# Minibinder design against ribonuclease P protein component

The target is the ribonuclease P protein component of a Planctomycetota bacterium.

Target sequence: MPTATSTTAESEPHGYGLPGSARVRRNREFSRIYSRGTRASGPLLTVVALRRRDAGHRVGLSVAKIHGAAVRRNKIKRLLREAFRLERPTLPGQFDLVLIPKQRPGKFALAALRAELRSLVERVAHGGGRPRRPRRKSE

Starting binder sequence: DDRRRKRRLLRRLLRYLRRAARRRRDDSQYAFLLDLLEDNPEFIFSFSEDELRDAARSPRAFRRFFRRFMRRNFDFDSDDD

Co-folded model of the target and the binder:
């Protein structure tokens, strides 16, 4: 029964997570991004982007509790982190990004999140922010 | 009843947010909350009528409301300490 080796290997078998330096870490940072950042929105998520002086992009996640129980919210967070990780090397600009998924039925698909994240960040980087919003009719 | 009153307060808050987002373009909190409430008006039911009324009294009251709104309704992925 003799193996200690497996414990070390299993604690980090997949380096799929983001490094801490790529994360928005403090509540004050989230508040600054909300206050000063540029917002862009699509059917799956809203991005609030604050331009950085330093190289690279950082990500913060903000998931509404109306998405459901903690297990579902944690799955959404994992998908958003993965989408950001995969797109990060080629995203334009240098931003602190807060990703805010929209309430919707069904599952989020990773490929769709990746595409929308890229599109929204491109919009912010090229001087676009929020497109004009159609009027809402529900009451 | 309570739902009807809160819907009236929502309409007042949305008018305020539309004006504030135009006047204070450097502060994206107004435009963000406007979009969020237009997409998800049910968020207002997590607040009292007094809280909804107070949100539009001043920019300082709005920032307090916004912070409380986000804490109450969102799960931030900040470091937990």
């Amino acid at each position: 029964m003799p193996t200690a080796t497996s414990t070390t290997a299993e604690s980090e078998p997949h380096g799929y997570g983001l490094p801490g330096s790529a994360r928005v870490r403090r509540n004050r940072e989230f508040s600054r991004i909300y206050s000063r950042g540029t917002r862009a929105s699509g059917p799956l998520l809203t991005v609030v982007a604050l331009r950085r002086r330093d190289a690279g992009h950082r990500v913060g996640l903000s998931v509404a509790k109306i998405h459901g129980a903690a297990v579902r919210r944690n799955k959404i967070k994992r998908l958003l982190r993965e989408a950001f990780r995969l797109e990060r090397p080629t995203l334009p600009g240098q931003f602190d990004l807060v990703l805010i998924p929209k309430q919707r039925p069904g599952k989020f698909a990773l490929a769709a999140l990746r595409a929308e994240l890229r599109s929204l960040v491109e919009r912010v980087a090229h001087g676009g922010g929020r497109p004009r919003r159609p009027r809402r009719k529900s009451e | 009843d309570d739902r009807r009153r809160k819907r009236r307060l929502l309409r007042r808050l949305l008018r305020y947010l539309r004006r504030a987002a135009r006047r204070r373009r450097d502060d994206s909190q107004y435009a963000f909350l406007l979009d969020l409430l237009e997409d998800n008006p049910e968020f207002i039911f997590s607040f009292s009528e007094d809280e909804l009324r107070d949100a539009a009294r001043s920019p300082r009251a709005f920032r307090r409301f916004f912070r409380r709104f986000m804490r109450r309704n969102f799960d931030f992925d900040s470091d937990d300490d």

All structures and outcomes described here are model predictions, not experimental measurements.

## Trial 1: Q29R and A31G

Both mutations fall in the binder's second helix, where Gln29 rests against the target's helical Tyr34 and Ser35, and Ala31 only grazes target Arg39. The pair is predicted to boost binding and becomes the template, the design on which further mutations are made.

Arg29 keeps the same partners, and Gly31 still skims Arg39. Binder Asp27 gains contact with target Ser35, while binder Asp35 stops packing against Arg39. Arginine's long side chain may cover the tyrosine better, but neither mutation can be credited alone.

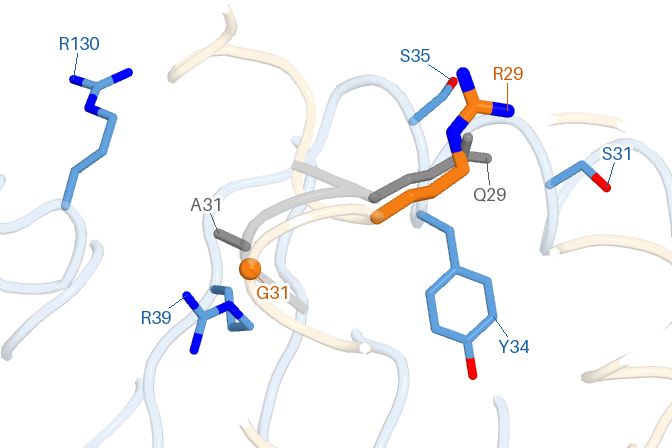
Q29R and A31G near target Tyr34, Ser35 and Arg39, with old side chains in gray, new ones in orange and target residues in blue. Here and below, any dashes link polar atoms that lie close in one sampled model; some don't hold up in repeat predictions, and the text doesn't count them.

## Trial 2: S78A

Ser78, in the binder's C-terminal tail, hydrogen-bonds to target Asn27 and touches Phe30. With alanine there, predicted affinity is essentially unchanged, and the template stays.

Ala78 merely brushes target Arg25. Binder Phe76 also loses contact with target Tyr34, and binder Asp80 with Arg26 and Asn27. These contacts seem to contribute little.

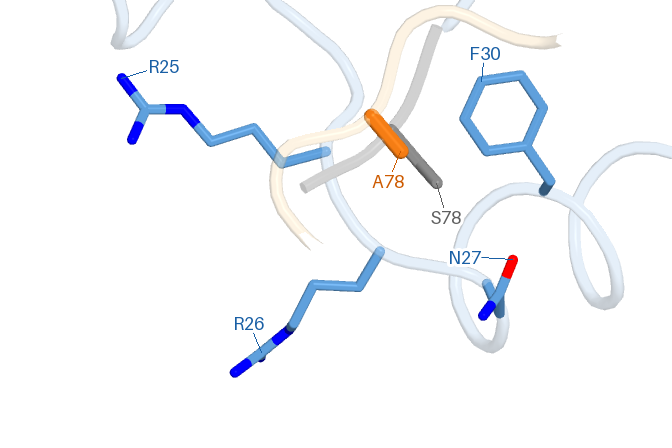
S78A beside target Arg25, Arg26, Asn27 and Phe30.

## Trial 3: N73Y and D79I

Asn73, at the end of the binder's fifth helix, makes a backbone hydrogen bond with target Lys65. Asp79, in the tail, forms salt bridges with the target's loop residues Arg23 and Arg25. The variant is a far poorer predicted binder and is dropped.

Both positions keep their backbone hydrogen bonds, and Ile79 still lies against Arg25, but the salt bridges are gone. Removing an acid from this basic patch is a plausible cause, though the bulky tyrosine may also be responsible.

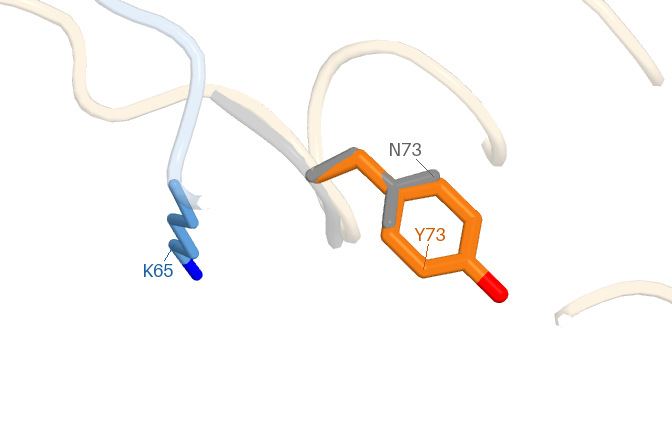
N73Y beside target Lys65.

## Trial 4: R25Q and D39E

Binder Arg25 sits in a loop and hydrogen-bonds to the backbone of target Arg132, while Asp39, in the second helix, pairs with target Lys102. This combination comes out ahead in the prediction and is carried forward.

Gln25 has no lasting target contact, and Glu39 preserves the salt bridge. Shedding a positive charge near the target's arginine-rich tail may ease repulsion, or the longer acid may reach Lys102 more comfortably. The trial cannot separate the two.

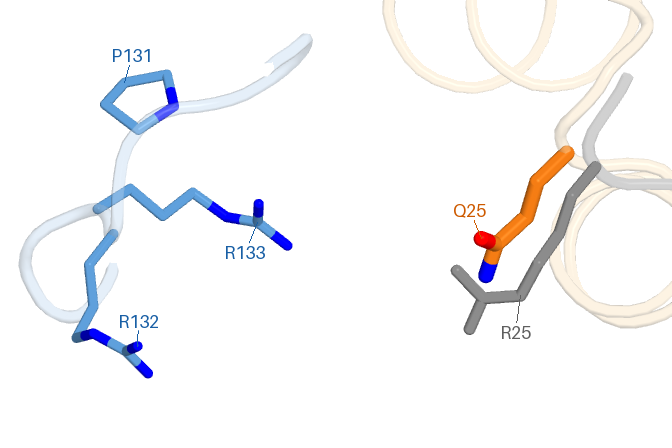
R25Q near target Pro131, Arg132 and Arg133.

## Trial 5: F32D and D77E

Phe32, in the binder's second helix, lies against Ile100 on a target strand. Binder Asp77 makes a backbone hydrogen bond with target Leu61 and a salt bridge with Arg81. Predicted affinity decreases sharply, so neither mutation is kept.

The variant has no reliable bound arrangement from which to read contacts. Placing a charge against hydrophobic Ile100 is probably costly, although lengthening the acid at 77 could add to the damage.

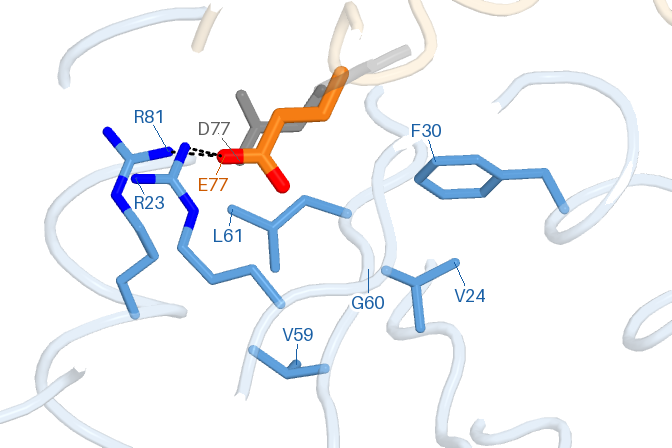
D77E among target Arg23, Phe30, Leu61 and Arg81.

## Trial 6: D75Y

Asp75 lies in the binder's short strand, pairing through its backbone with target Val63 and forming salt bridges with Arg73 and Lys77 on a target helix. Tyrosine here is predicted to diminish binding and is not adopted.

Tyr75 retains the backbone bond and leans on target Lys65 and Arg73, but cannot form salt bridges. Binder Arg71 gains a backbone hydrogen bond to Lys65, while binder Asp79 loses its bridge to target Arg25. Aromatic packing appears to be a poor substitute for charge pairing here.

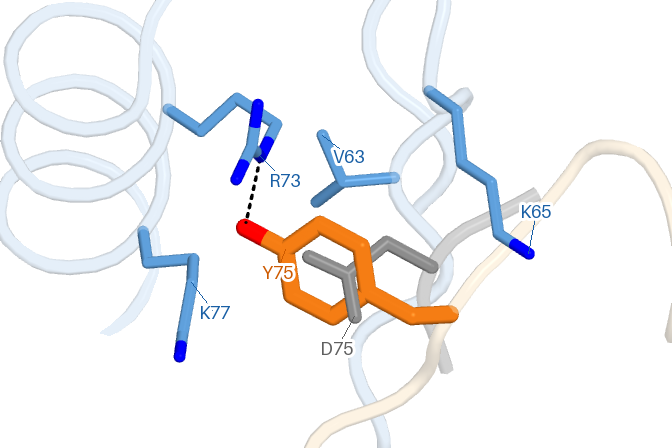
D75Y with target Val63, Lys65, Arg73 and Lys77.

## Trial 7: F74A and D81E

Phe74, also in the binder's strand, covers the target's strand residues Ser62, Val63 and Ala64. The terminal Asp81 has no persistent partner. The variant is predicted to bind much worse and is discarded.

Its placement on the target is too uncertain to interpret. Losing the ring is the likelier cause, since alanine would leave that strand surface uncovered, whereas D81E is a conservative change at a free end.

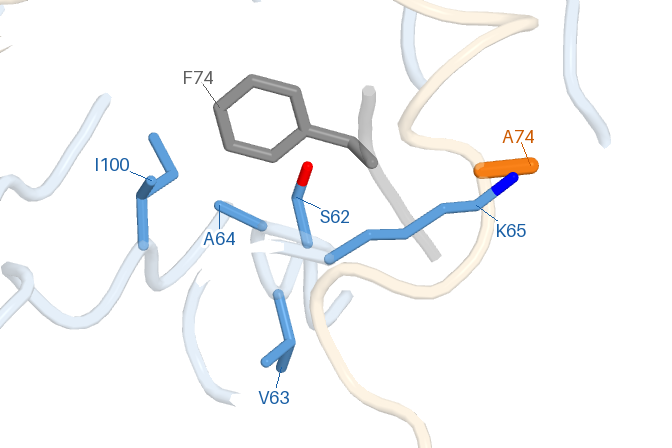
F74A, overlaid on the template's pose, with target Ser62, Val63 and Ala64.

## Trial 8: F32G

This mutation removes the binder side chain that meets target Ile100. The design falls far behind in the prediction, and the template keeps Phe32.

Again, no dependable complex emerges. Glycine offers nothing to pack with and tends to destabilize helices. Together with trial 5, this suggests that position 32 needs a hydrophobic side chain.

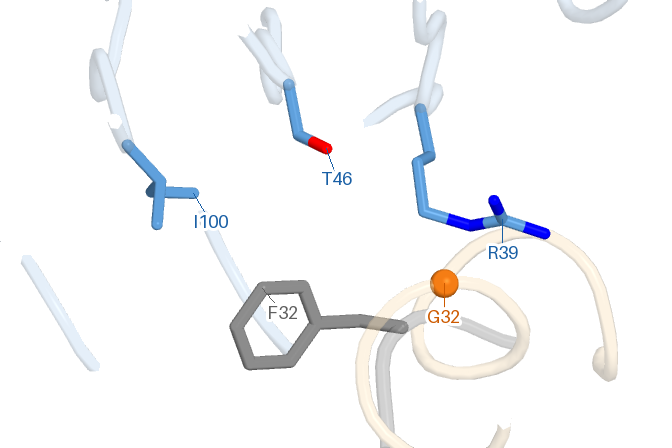
F32G, overlaid on the template's pose, with target Arg39, Thr46 and Ile100.

## Trial 9: R29A and S78A

Binder Arg29 lies across target Tyr34 and Ser35, with a backbone hydrogen bond to Tyr34, and Ser78 contacts target Asn27 and Phe30. The double mutation is predicted to diminish binding greatly and is set aside.

Ala29 keeps only the backbone bond, and Ala78 has no stable contact. New contacts from binder Ser28 to target Ser35 and binder Phe76 to target Asn27 do not compensate. Because S78A alone was neutral on an earlier template, the lost packing at 29 is the probable cause.

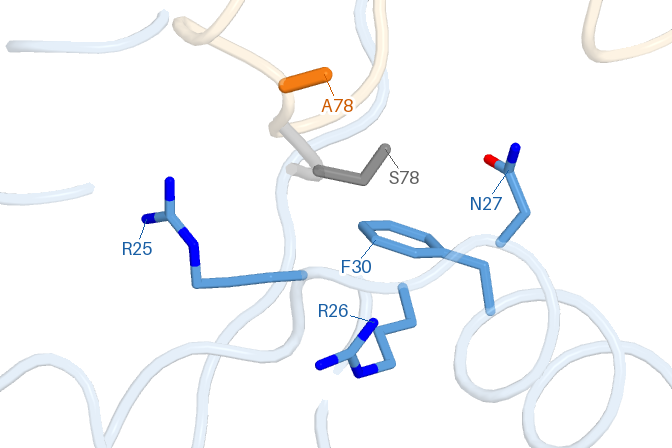
S78A near target Arg25, Arg26, Asn27 and Phe30.

## Trial 10: F32L

Leucine replaces the binder's aromatic ring against target Ile100. Predicted affinity increases, and Leu32 enters the template.

The leucine reaches target Tyr34 and Arg39 as well as Ile100. Binder Glu39 now packs against target Lys102, and binder Asn40 against Ile66. A smaller, branched side chain may fit this site better than a flat ring, while keeping the hydrophobic character that aspartate and glycine lack.

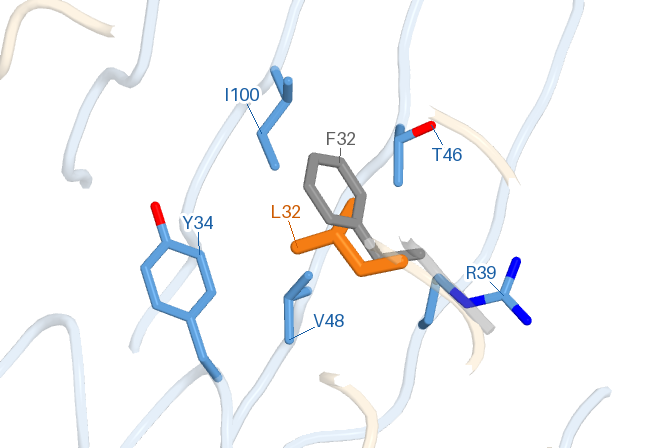
F32L among target Tyr34, Arg39, Val48 and Ile100.

## Trial 11: S28N

Ser28, early in the binder's second helix, hydrogen-bonds to the backbone of target Tyr34. The asparagine variant is a better predicted binder and becomes the template.

Asn28 still bonds to the Tyr34 backbone, adds a backbone bond with Ser35, touches Gly37 and Arg39, and hydrogen-bonds to Arg39. Binder Leu32 now reaches target Val48, although binder Asp27 leaves Ser35 and Arg29 loses its backbone bond to Tyr34. The amide, both donor and acceptor, seems well suited to bridging the end of the target's helix and the following strand.

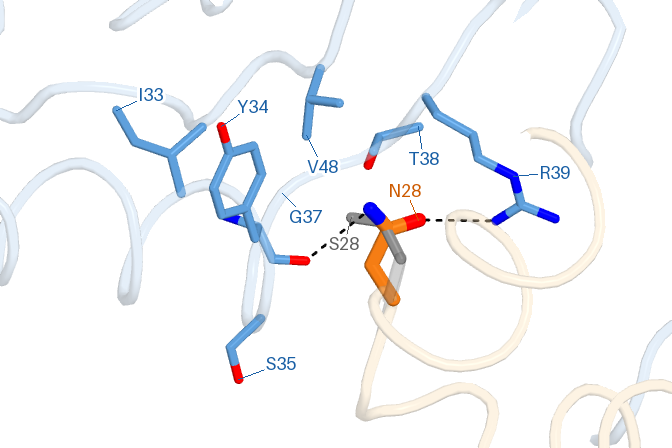
S28N with target Tyr34, Ser35, Gly37 and Arg39.

## Trial 12: E42Q

Glu42, in the binder's third helix, makes only glancing contact with target Ile66. Neutralizing it leaves predicted binding about level, and the template is unchanged.

Gln42 is just as peripheral. With no salt bridge to the target at stake, the charge probably matters little.

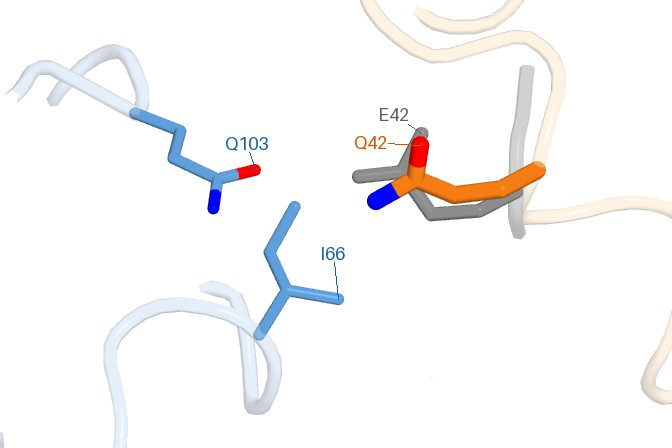
E42Q near target Ile66 and Gln103.

## Trial 13: S78A

In the current template, binder Ser78 has no consistent target contact. The alanine variant draws level in the prediction and is not retained.

Ala78 settles against target Phe30, and binder Phe74 gains contact with Ile100, but these additions seem too minor to matter.

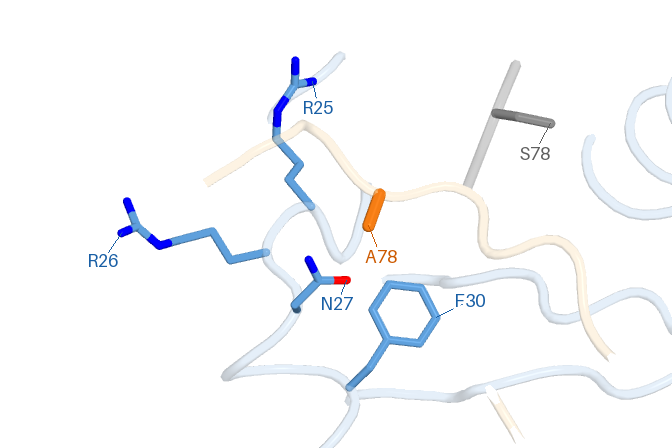
S78A, with the template overlaid on the new pose, near target Arg25, Asn27 and Phe30.

## Trial 14: Q25P

Gln25, in a binder loop, just brushes target Arg133. Proline is predicted to bind about equally well, so glutamine stays.

Pro25 makes no lasting contact. The loop apparently tolerates a more rigid backbone without profiting from it.

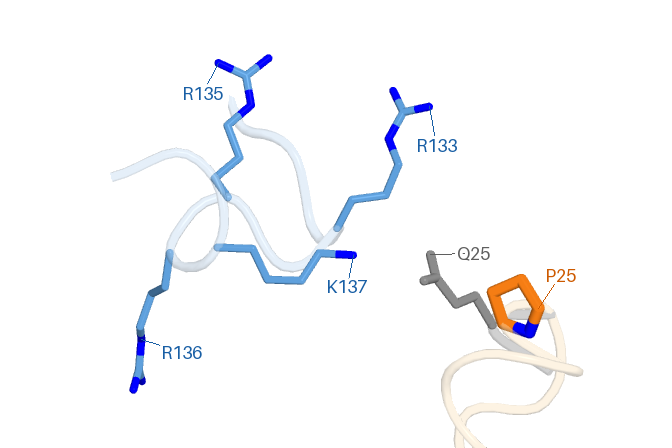
Q25P near target Arg133, Arg135, Arg136 and Lys137.

## Trial 15: F43H and S78A

Phe43, in the binder's third helix, rests on target Ala64 and Ile66, while Ser78 has no regular partner. Predicted affinity holds steady, and the template stands.

His43 keeps Ile66 but loses Ala64, and Ala78 now touches target Lys77. A smaller, more polar ring seems sufficient at 43.

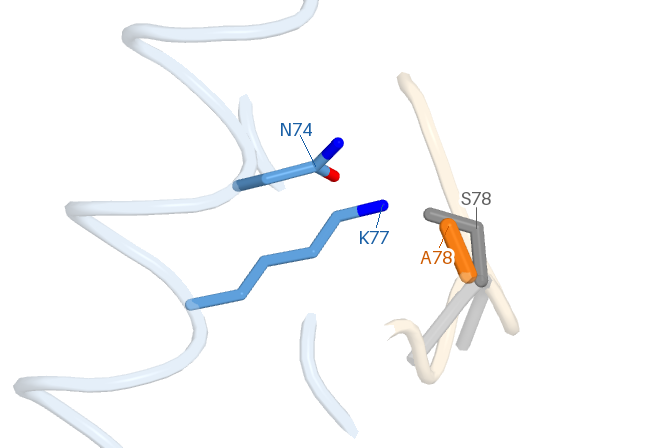
S78A beside target Asn74 and Lys77.

## Trial 16: A56T and S78A

Neither Ala56, in the binder's fourth helix, nor Ser78 holds a contact with the target. The pair makes no appreciable difference to predicted binding and is not kept.

Thr56 remains out of contact, and Ala78 grazes target Arg25. The shifting partners of Ala78 across trials suggest a mobile tail.

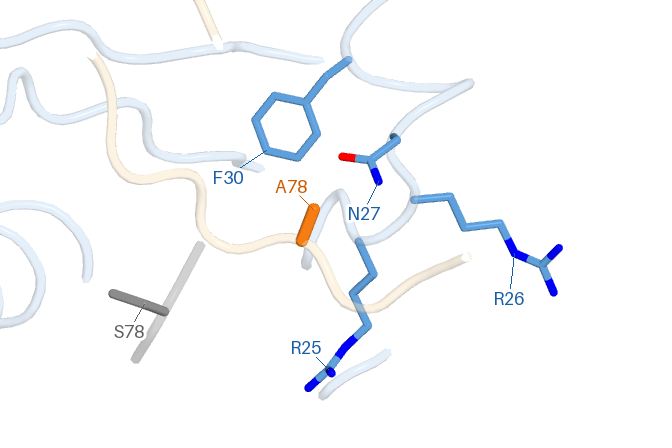
S78A, with the template overlaid on the new pose, near target Arg25, Arg26 and Phe30.

## Trial 17: A20M and Q25P

Ala20, in the binder's first helix, has no stable target contact, and Gln25 only skims target Arg133. The variant is a comparable predicted binder, leaving the template in place.

Neither new residue engages the target, so methionine's extra hydrophobic surface presumably goes unused at the interface.

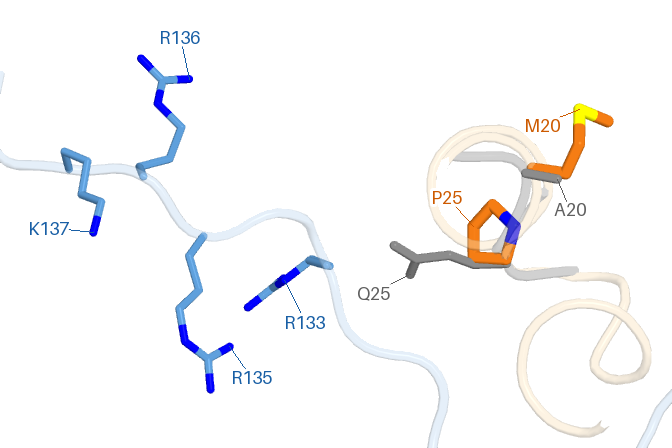
Q25P and A20M, with target Arg133, Arg135, Arg136 and Lys137.

## Trial 18: Q25P and F43H

Binder Gln25 lightly touches target Arg133, and Phe43 sits against Ala64 and Ile66. The combination comes out neither ahead nor behind in the prediction and is not carried forward.

Pro25 is out of contact, and His43 again holds only Ile66. As in trial 15, the Ala64 contact looks dispensable.

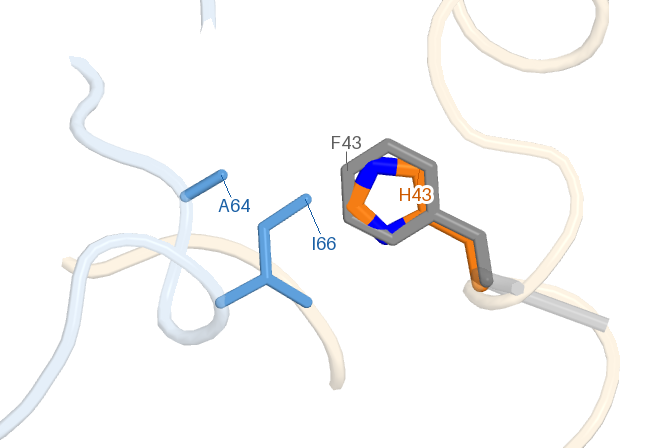
F43H against target Ala64 and Ile66.

## Trial 19: N73I

Binder Asn73 meets target Lys65 through a backbone hydrogen bond. With isoleucine, predicted affinity stays much the same, and the template is retained.

The backbone bond survives. Binder Phe74 gains contact with target Ile100, while binder Asn40 loses Ile66. The asparagine side chain thus seems unnecessary, which points toward D79I in trial 3 without clearing the larger tyrosine.

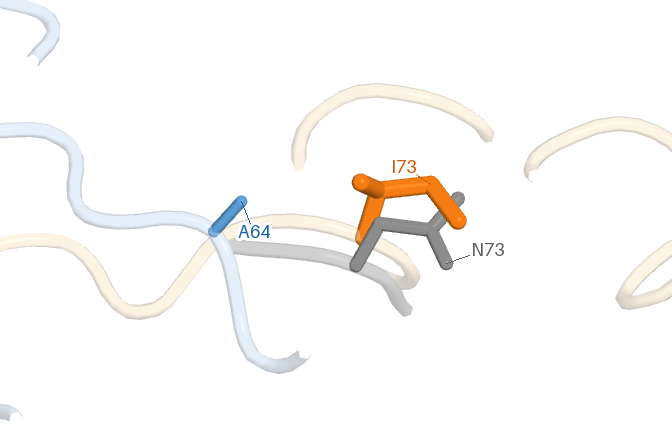
N73I near target Ala64.

## The resulting design

The best design comes from trial 11 and carries R25Q, S28N, Q29R, A31G, F32L and D39E. It is predicted to bind far better than the starting binder, with a confidently modelled interface.

Final binder sequence: DDRRRKRRLLRRLLRYLRRAARRRQDDNRYGLLLDLLEENPEFIFSFSEDELRDAARSPRAFRRFFRRFMRRNFDFDSDDD

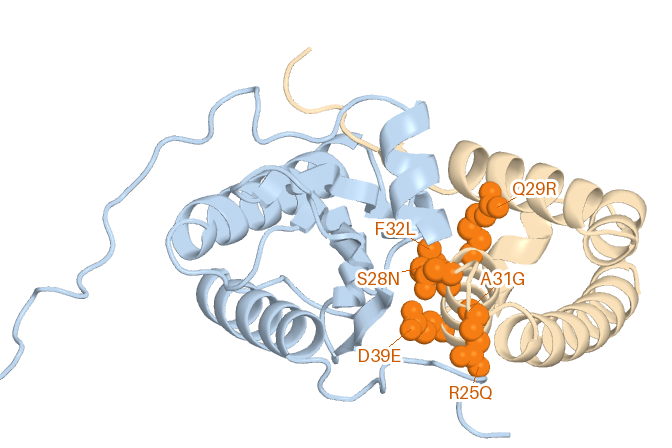
The final complex, with the target in pale blue, the binder in pale orange and side chains that differ from the start as orange spheres.

## What this target wants from a binder

The predictions favor two anchors. The first is the binder's second helix, laid against target Tyr34, Ser35, Arg39, Val48 and Ile100. Position 32 needs a hydrophobic side chain, with leucine preferred to phenylalanine. Position 28 favors asparagine over serine, and 29 appears to need a long side chain such as arginine. Acids at 35 and 39 pair with target Arg39 and Lys102, while binder Phe66 and Met70, both untested, also cover Tyr34.

The second anchor is the binder's 73–77 segment, whose backbone pairs with target Lys65, Val63 and Leu61. Here the predictions favor aspartate at 75, facing target Arg73 and Lys77, and probably a large hydrophobic residue at 74. Asp77 and Asp79 are prudent to keep, though neither was changed alone and Asp79 has no steady contact in the final model.

The changes to avoid are glycine at 32, tyrosine at 75 and, on the evidence of paired mutations, aspartate at 32 or alanine at 29 or 74. Proline at 25, histidine at 43, isoleucine at 73 and the substitutions tried at 20, 42, 56 and 78 are tolerated but bring no predicted gain.